Side-chain changes in a nanobody directed at a VOC domain-containing protein

The starting design was a 116-residue nanobody, modelled against the strands and neighbouring loops of a VOC domain-containing protein from Rhodospirillales. All structures and binding effects described here were computed, and none was measured.

Target sequence: MMRIGFLPSDFNPMILMLGEAEDCRALGGVLRQFARDGRDVALRDLGFCRAAGVDMVLTAAPGPAGVHPSGDHRFIWRVPPDLAAQFADRLDDLAEPGRVAGSEALDCDTADGIAVKVSRGEYTDDFLRAD

Starting nanobody: EVKLVESGGGLVQPGGSLRLSCAASGSVSRLVLMGWYRQTPGKQRDLVADIFLLGSTNYGDSVKGRFTISRDNTKNTVYLQMNSLKPEDTAVYYCYGVTLRFRQYWGQGTQVTVSS

Computed backbone of the complex, before any changes:
């Protein structure tokens, strides 16, 4: 399961995604297909995603690249096709069977976009028990 | 809640070094991400470095190769080793932490001044 949260900040807001290798591979597949067909993807419709307080739509619609607020707890994620394919490659690398943990940035490198970070394998047994 | 307390700031000459520490207390077993931001007067806070629980790191471009972030999970403490300090590194440095439930915490800041 890919868990998705928004970290509000006066100066450096962030979308943080926490998942396992299969979640990273699945998101990579979504981004690769999006790079081909440009069809909008609502992350809430993805069976491997759980987003508490984040309603985000991946889109090719015109506008500034990156993640931008579009309403209360709503976000537009505008990703150019070339960059979507690159993000898919980063997620596939993050999902490699020989890795235990890691992280990737999925930023569109715009001045006003919300940062996106994906982390794999940051859970421990202590996390599951000590919550 | 979580409390973050920074230490190790001070005055140093250009080319010098400092080591910052940030100790987390309270319900802290779950800080998935810890790190440092810095702010000069009249400017936005900039990422200096962050580190995930299992050691994956990210650095701001202006500090790559000069600064090193590390963490000791048994002490719930993050460290920033700052080498080859320049006057442009002068700022208030803020410790930052994020829980697995996406809650954010900030320290009160520690002043670093690099001056000849």

Residues are numbered sequentially along each chain, not by an antibody scheme. In CDR3, Phe102 lay across the target's strand residues Arg3, Ile4, Gly5, Leu7, Leu16 and Leu18. In CDR2, Phe52 covered target Leu16, Ser103, Ser119 and Glu122, while Asp50 formed a salt bridge with target Lys117. The framework met the target loop at Phe11 and Asn12. Each mutant was made from the baseline, the best design up to that point, and compared with it.

(1) L54Y/S56V/R101N altered CDR2, where Leu54 touched target Ala101 and Glu122 and Ser56 hydrogen-bonded to Ser103, and CDR3, where Arg101 paired with target Asp131. The mutant came out far behind in the prediction, with no reliable pose. Valine cannot make the serine's side-chain bond, nor asparagine a salt bridge, so lost polar contacts may have contributed.

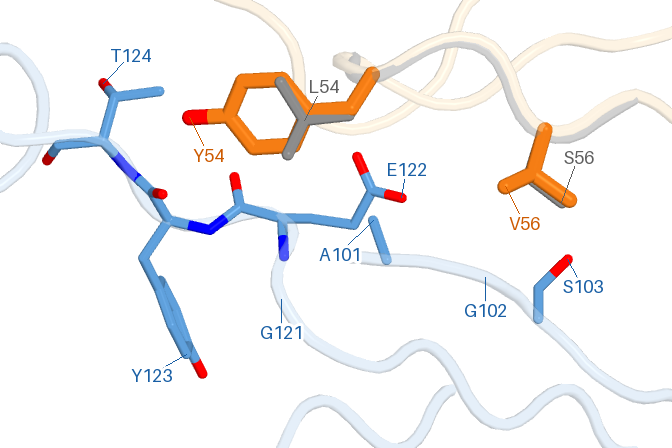
L54Y and S56V overlaid on the earlier pose near target Ala101, Ser103 and Glu122, with old side chains gray, new ones orange and target residues blue. These views use one predicted model apiece and draw its polar contacts as dashes; some don't hold up in repeat predictions, and the text doesn't count them.

(2) V32G/S56T/F102L replaced Val32 of CDR1, which grazed target Leu16, Leu18 and Glu122, together with Ser56 beside target Ser103 and Phe102 on the strands. The prediction put it far behind. No dependable placement emerged. Leucine and glycine both offer less nonpolar surface, which plausibly left the target's leucines poorly covered.

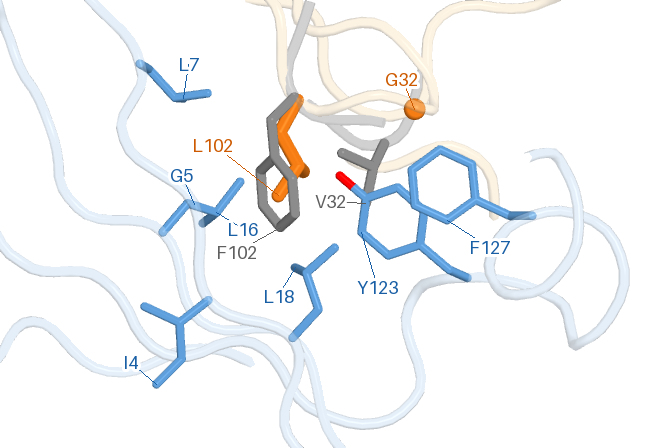
F102L and V32G with target Ile4, Leu7, Leu16 and Leu18.

(3) L53P/N58S/L100A changed Leu53, whose backbone bonded to target Glu122, Asn58, which only brushed Lys117, and Leu100, which rested on Tyr123 and Phe127. This mutant came out ahead in the prediction and became the baseline. Pro53 packed against target Glu122 and Phe127, and Ser58 hydrogen-bonded to Lys117. Ala100 touched target Phe127 and Leu128 and made a backbone hydrogen bond to Arg3. A smaller side chain may have let CDR3 approach the strand, although the three edits could not be credited separately.

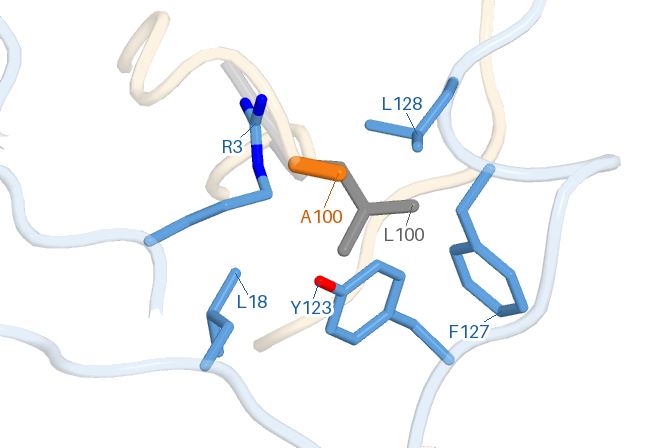
L100A among target Arg3, Tyr123, Phe127 and Leu128.

(4) R30S/A100E/R101N concerned three residues facing the target's helix: Arg30 on Phe127, Ala100 on Phe127 and Leu128, and Arg101, which bonded to the backbone of Leu128. In the prediction it came out behind. Glu100 kept the bond to target Arg3, but positions 30, 53 and 100 all lost Phe127, and Asn101 lost Leu128. The shorter or charged replacements probably suited this hydrophobic patch less well.

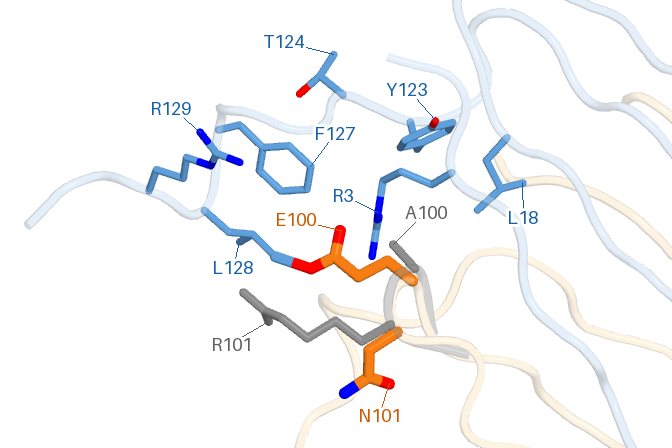
A100E and R101N near target Arg3, Phe127 and Leu128.

(5) L54F/S56K/Q104E exchanged Leu54, beside target Ala101 and Glu122, Ser56, bonded to Ser103, and Gln104, which touched Leu7 and bonded to the backbone of Pro8. It came out ahead in the prediction, and all three edits were carried into the baseline. The pose shifted. Phe54 packed on both target Ala101 and Glu122, Lys56 lay against Ser103 without the former hydrogen bonds, and Glu104 bonded to the backbone and side chain of Ser9. Binder Arg45 gained a salt bridge with target Asp10 and binder Leu33 reached Met14, while Arg30 and Val32 left Phe127. The broader ring and firmer hold on the Ser9 loop may together have outweighed the losses.

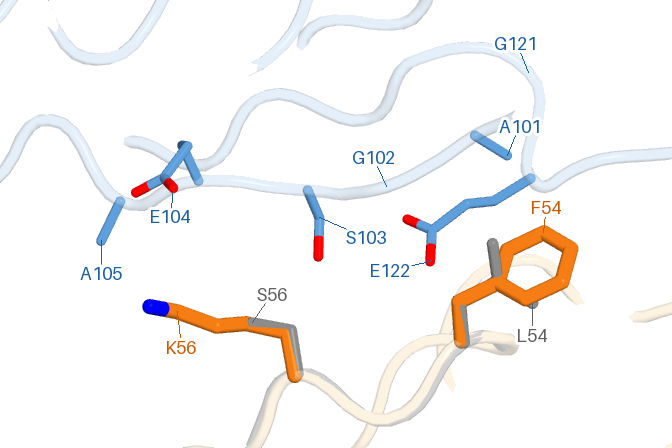
L54F and S56K near target Ala101, Ser103 and Glu122, with the old binder overlaid on the new pose.

(6) S29V/F52Y/Y96L involved the hydrogen bonds from Ser29 to target Thr124 and from Tyr96 to target Ser9, as well as Phe52, which spanned Leu16, Ser103, Lys117, Ser119 and Glu122. The mutant fell far behind in the prediction and could not be placed with confidence. Two bonding hydroxyls had been removed and another added in a closely packed site, and any of these might have been responsible.

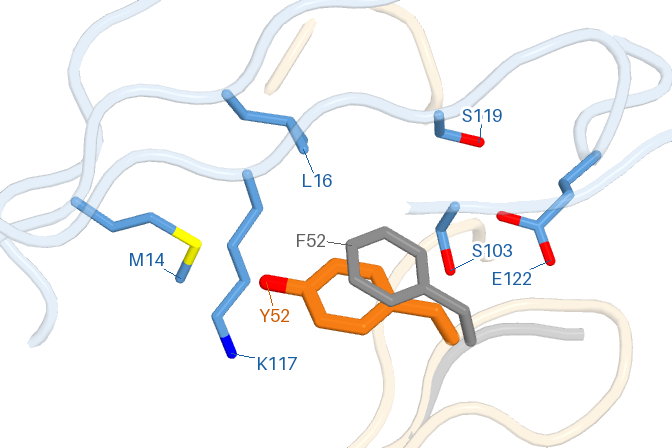
F52Y overlaid on the earlier pose among target Leu16, Ser103, Lys117 and Ser119.

(7) R30K/K56R/A100V substituted Arg30, now only skimming target Glu122 and Thr124, Lys56 on Ser103, and Ala100 against Arg3 and Tyr123. The prediction placed it behind the baseline. Yet Lys30 formed a salt bridge with target Asp126, Arg56 formed another with Glu104 of the target, and Val100 added packing on Leu18 and Asp125. These contacts did not explain the result, though exposed salt bridges often repay little of the cost of displacing water.

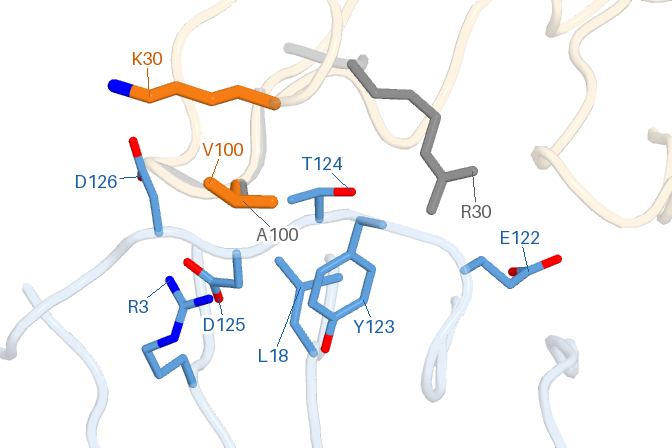
A100V and R30K with target Arg3, Leu18, Tyr123 and Asp126.

(8) F54L/K56S/R101G restored the original residues at Phe54, on target Ala101 and Glu122, and Lys56, on Ser103, and removed the side chain of Arg101, by now marginal to the interface. It came out far behind in the prediction. Leu54 kept the same partners and Ser56 again bonded to target Ser103, so no obvious contact was missing. The smaller surface of leucine or the flexibility of glycine could have mattered.

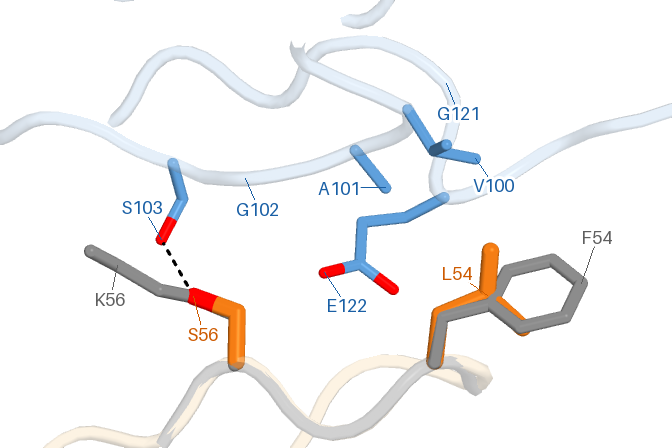
F54L and K56S beside target Ala101, Gly102, Ser103 and Glu122, with the old binder overlaid on the new pose.

(9) R30E/L33I/F52W changed the loosely engaged Arg30, Leu33 on target Met14, and Phe52 in its site between target Leu16 and Glu122. In the prediction, this combination finished far behind. Ile33 and Trp52 kept their predecessors' partners and Glu30 touched target Phe127, but binder Arg45 lost its salt bridge with Asp10. The larger ring may have disturbed the seating of the framework, and glutamate brought negative charge toward an already acidic region.

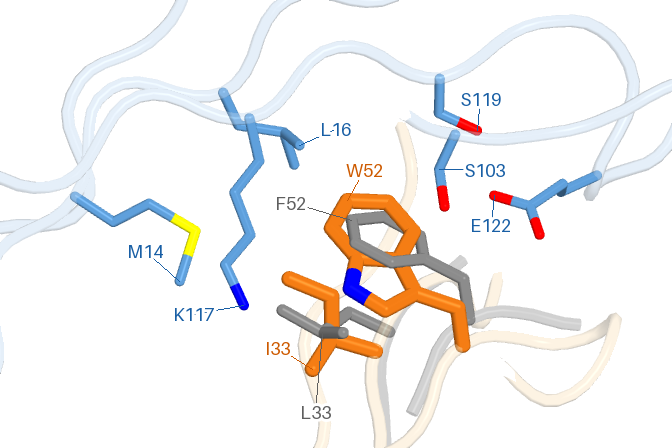
F52W and L33I with target Met14, Leu16, Lys117 and Glu122.

(10) P53L/F54L/A100L returned leucine to two positions that packed on target Glu122 and one that bonded to target Arg3. The mutant came out far behind in the prediction. Binder residues 52, 53 and 54 all lost Glu122, and Leu100 reached target Phe127 and Leu128 but lacked the Arg3 bond. Additional helix packing apparently did not compensate for these losses.

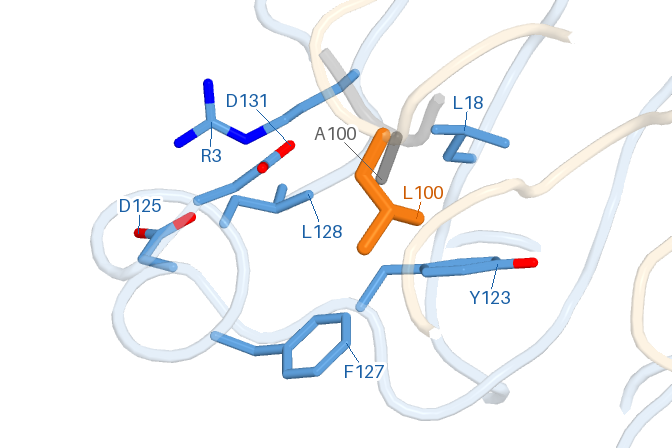
A100L near target Arg3, Tyr123, Phe127 and Leu128.

(11) S29A/S58L/V98F replaced the serines bonded to target Thr124 and Lys117, along with Val98, which packed on target Leu7. Its predicted standing was far behind, and its pose was unreliable. Neither serine replacement could form a side-chain hydrogen bond, and phenylalanine may have been too bulky for the space beside Leu7.

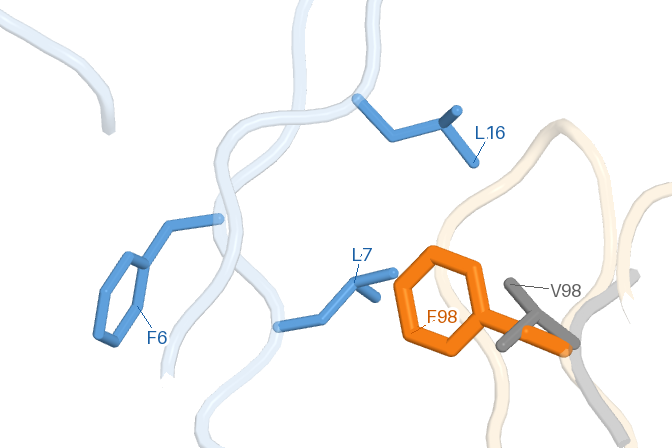
V98F overlaid on the earlier pose near target Phe6, Leu7 and Leu16.

(12) R30S/F54L/K56S shortened the peripheral Arg30 and reverted Phe54 and Lys56, which faced target Ala101, Glu122 and Ser103. The prediction left it far behind. Leu54 held its contacts, Ser56 bonded to target Ser103 and binder Arg101 paired with Asp131, but binder Ala100 lost Arg3 and Tyr123. Since mutant 8 shared both reversions, the Phe54 and Lys56 pair probably contributed to the baseline's advantage.

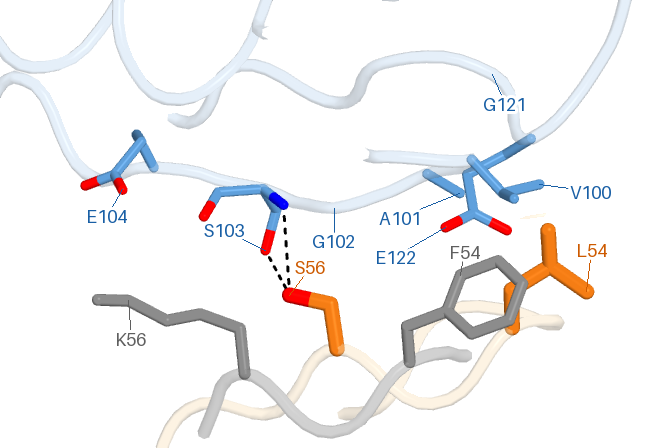
F54L and K56S with target Ala101, Gly102, Ser103 and Glu122.

(13) P53A/F54D/A100L again altered Pro53 and Phe54 over target Glu122, and Ala100 beside Arg3. It came out far behind in the prediction. Ala53 touched target Phe127 and Asp54 bonded to the backbone of Gly102, both leaving Glu122, which may have repelled the aspartate. Leu100 packed on target Arg3 without the backbone bond, and binder Arg45 lost Asp10 and Asn12.

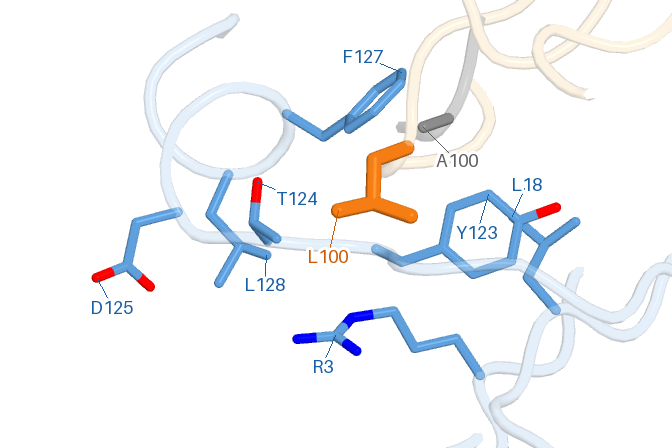
A100L among target Arg3, Tyr123, Phe127 and Leu128.

(14) R30S/F54L/S58D edited Arg30 at the rim, Phe54 on target Ala101 and Glu122, and Ser58, bonded to target Lys117. Relative to the baseline, it was far behind in the prediction. Asp58 made a salt bridge with Lys117 and Leu54 kept its partners, while binder Arg45 and Trp106 lost contacts with target Asn12 and Asp10. Because binder Asp50 already paired with that lysine, a second acid may have added little.

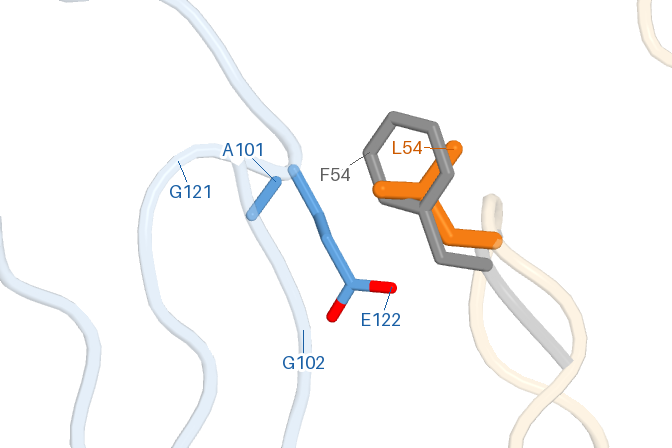
F54L beside target Ala101, Gly102, Gly121 and Glu122.

(15) F54A/F102L/E104K replaced the rings resting on target Ala101 and Glu122 and on the strands, and reversed the charge of binder Glu104, bonded to target Ser9. The mutant came out far behind in the prediction, without a trustworthy pose. Lysine cannot accept hydrogen bonds as glutamate does, and both ring replacements reduced packing surface. F102L had also accompanied the loss of a pose in mutant 2.

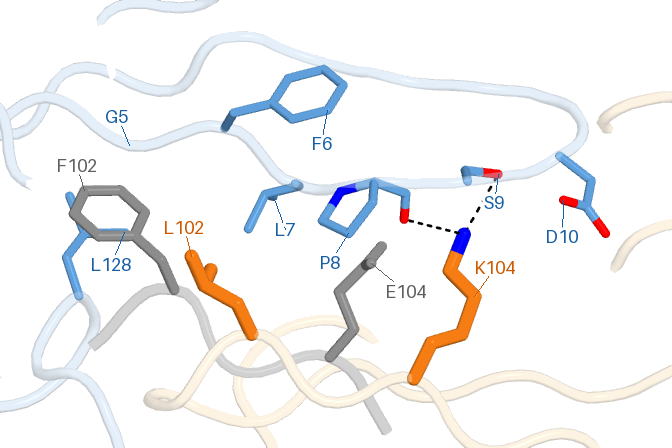
F102L and E104K near target Gly5, Leu7, Ser9 and Asp10.

(16) S29I/F54L/S58A changed the serines bonded to target Thr124 and Lys117, and Phe54 over Ala101 and Glu122. The prediction set it far behind. Ile29 found no stable partner, Ala58 scarcely reached Lys117, and Leu54 retained its contacts. The missing hydroxyls offered a likely explanation, but every F54L mutant had fallen far behind, suggesting a role for the ring that no single edit tested.

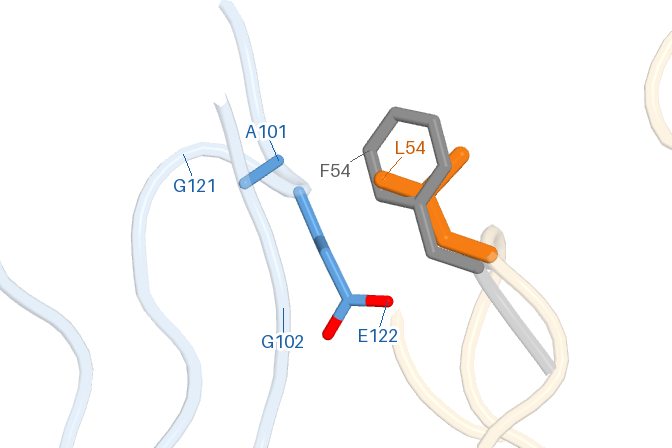
F54L with target Ala101, Gly121 and Glu122.

The best design overall was mutant 5, which carried L53P/L54F/S56K/N58S/L100A/Q104E. It came out far ahead of the starting design in the prediction, with a confidently modelled interface.

Final nanobody: EVKLVESGGGLVQPGGSLRLSCAASGSVSRLVLMGWYRQTPGKQRDLVADIFPFGKTSYGDSVKGRFTISRDNTKNTVYLQMNSLKPEDTAVYYCYGVTARFREYWGQGTQVTVSS

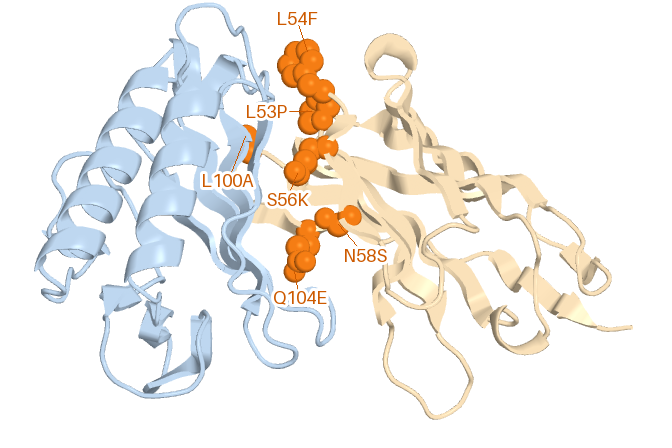
The final complex, with the target pale blue, the binder pale orange and side chains that differ from the start as orange spheres.

For this target, the predictions favored a binder with phenylalanine at 102 over the strands around Leu16 and Leu18, and at 52 between Leu16 and Glu122. They favored proline at 53 and phenylalanine at 54 against target Glu122, with lysine at 56 on Ser103. Small residues suited binder position 100, where alanine's backbone reached target Arg3, and position 98, where valine met Leu7. The preferred polar contacts ran from binder Asp50 and Ser58 to target Lys117, Ser29 to Thr124, Tyr96 and Glu104 to Ser9, and Arg45 to Asp10. As edits always came in groups, these preferences remain inferences. The predictions weighed against resizing the aromatic side chains, replacing bonded hydroxyls with nonpolar groups, enlarging residues 98 and 100, and relying on extra salt bridges at the rim.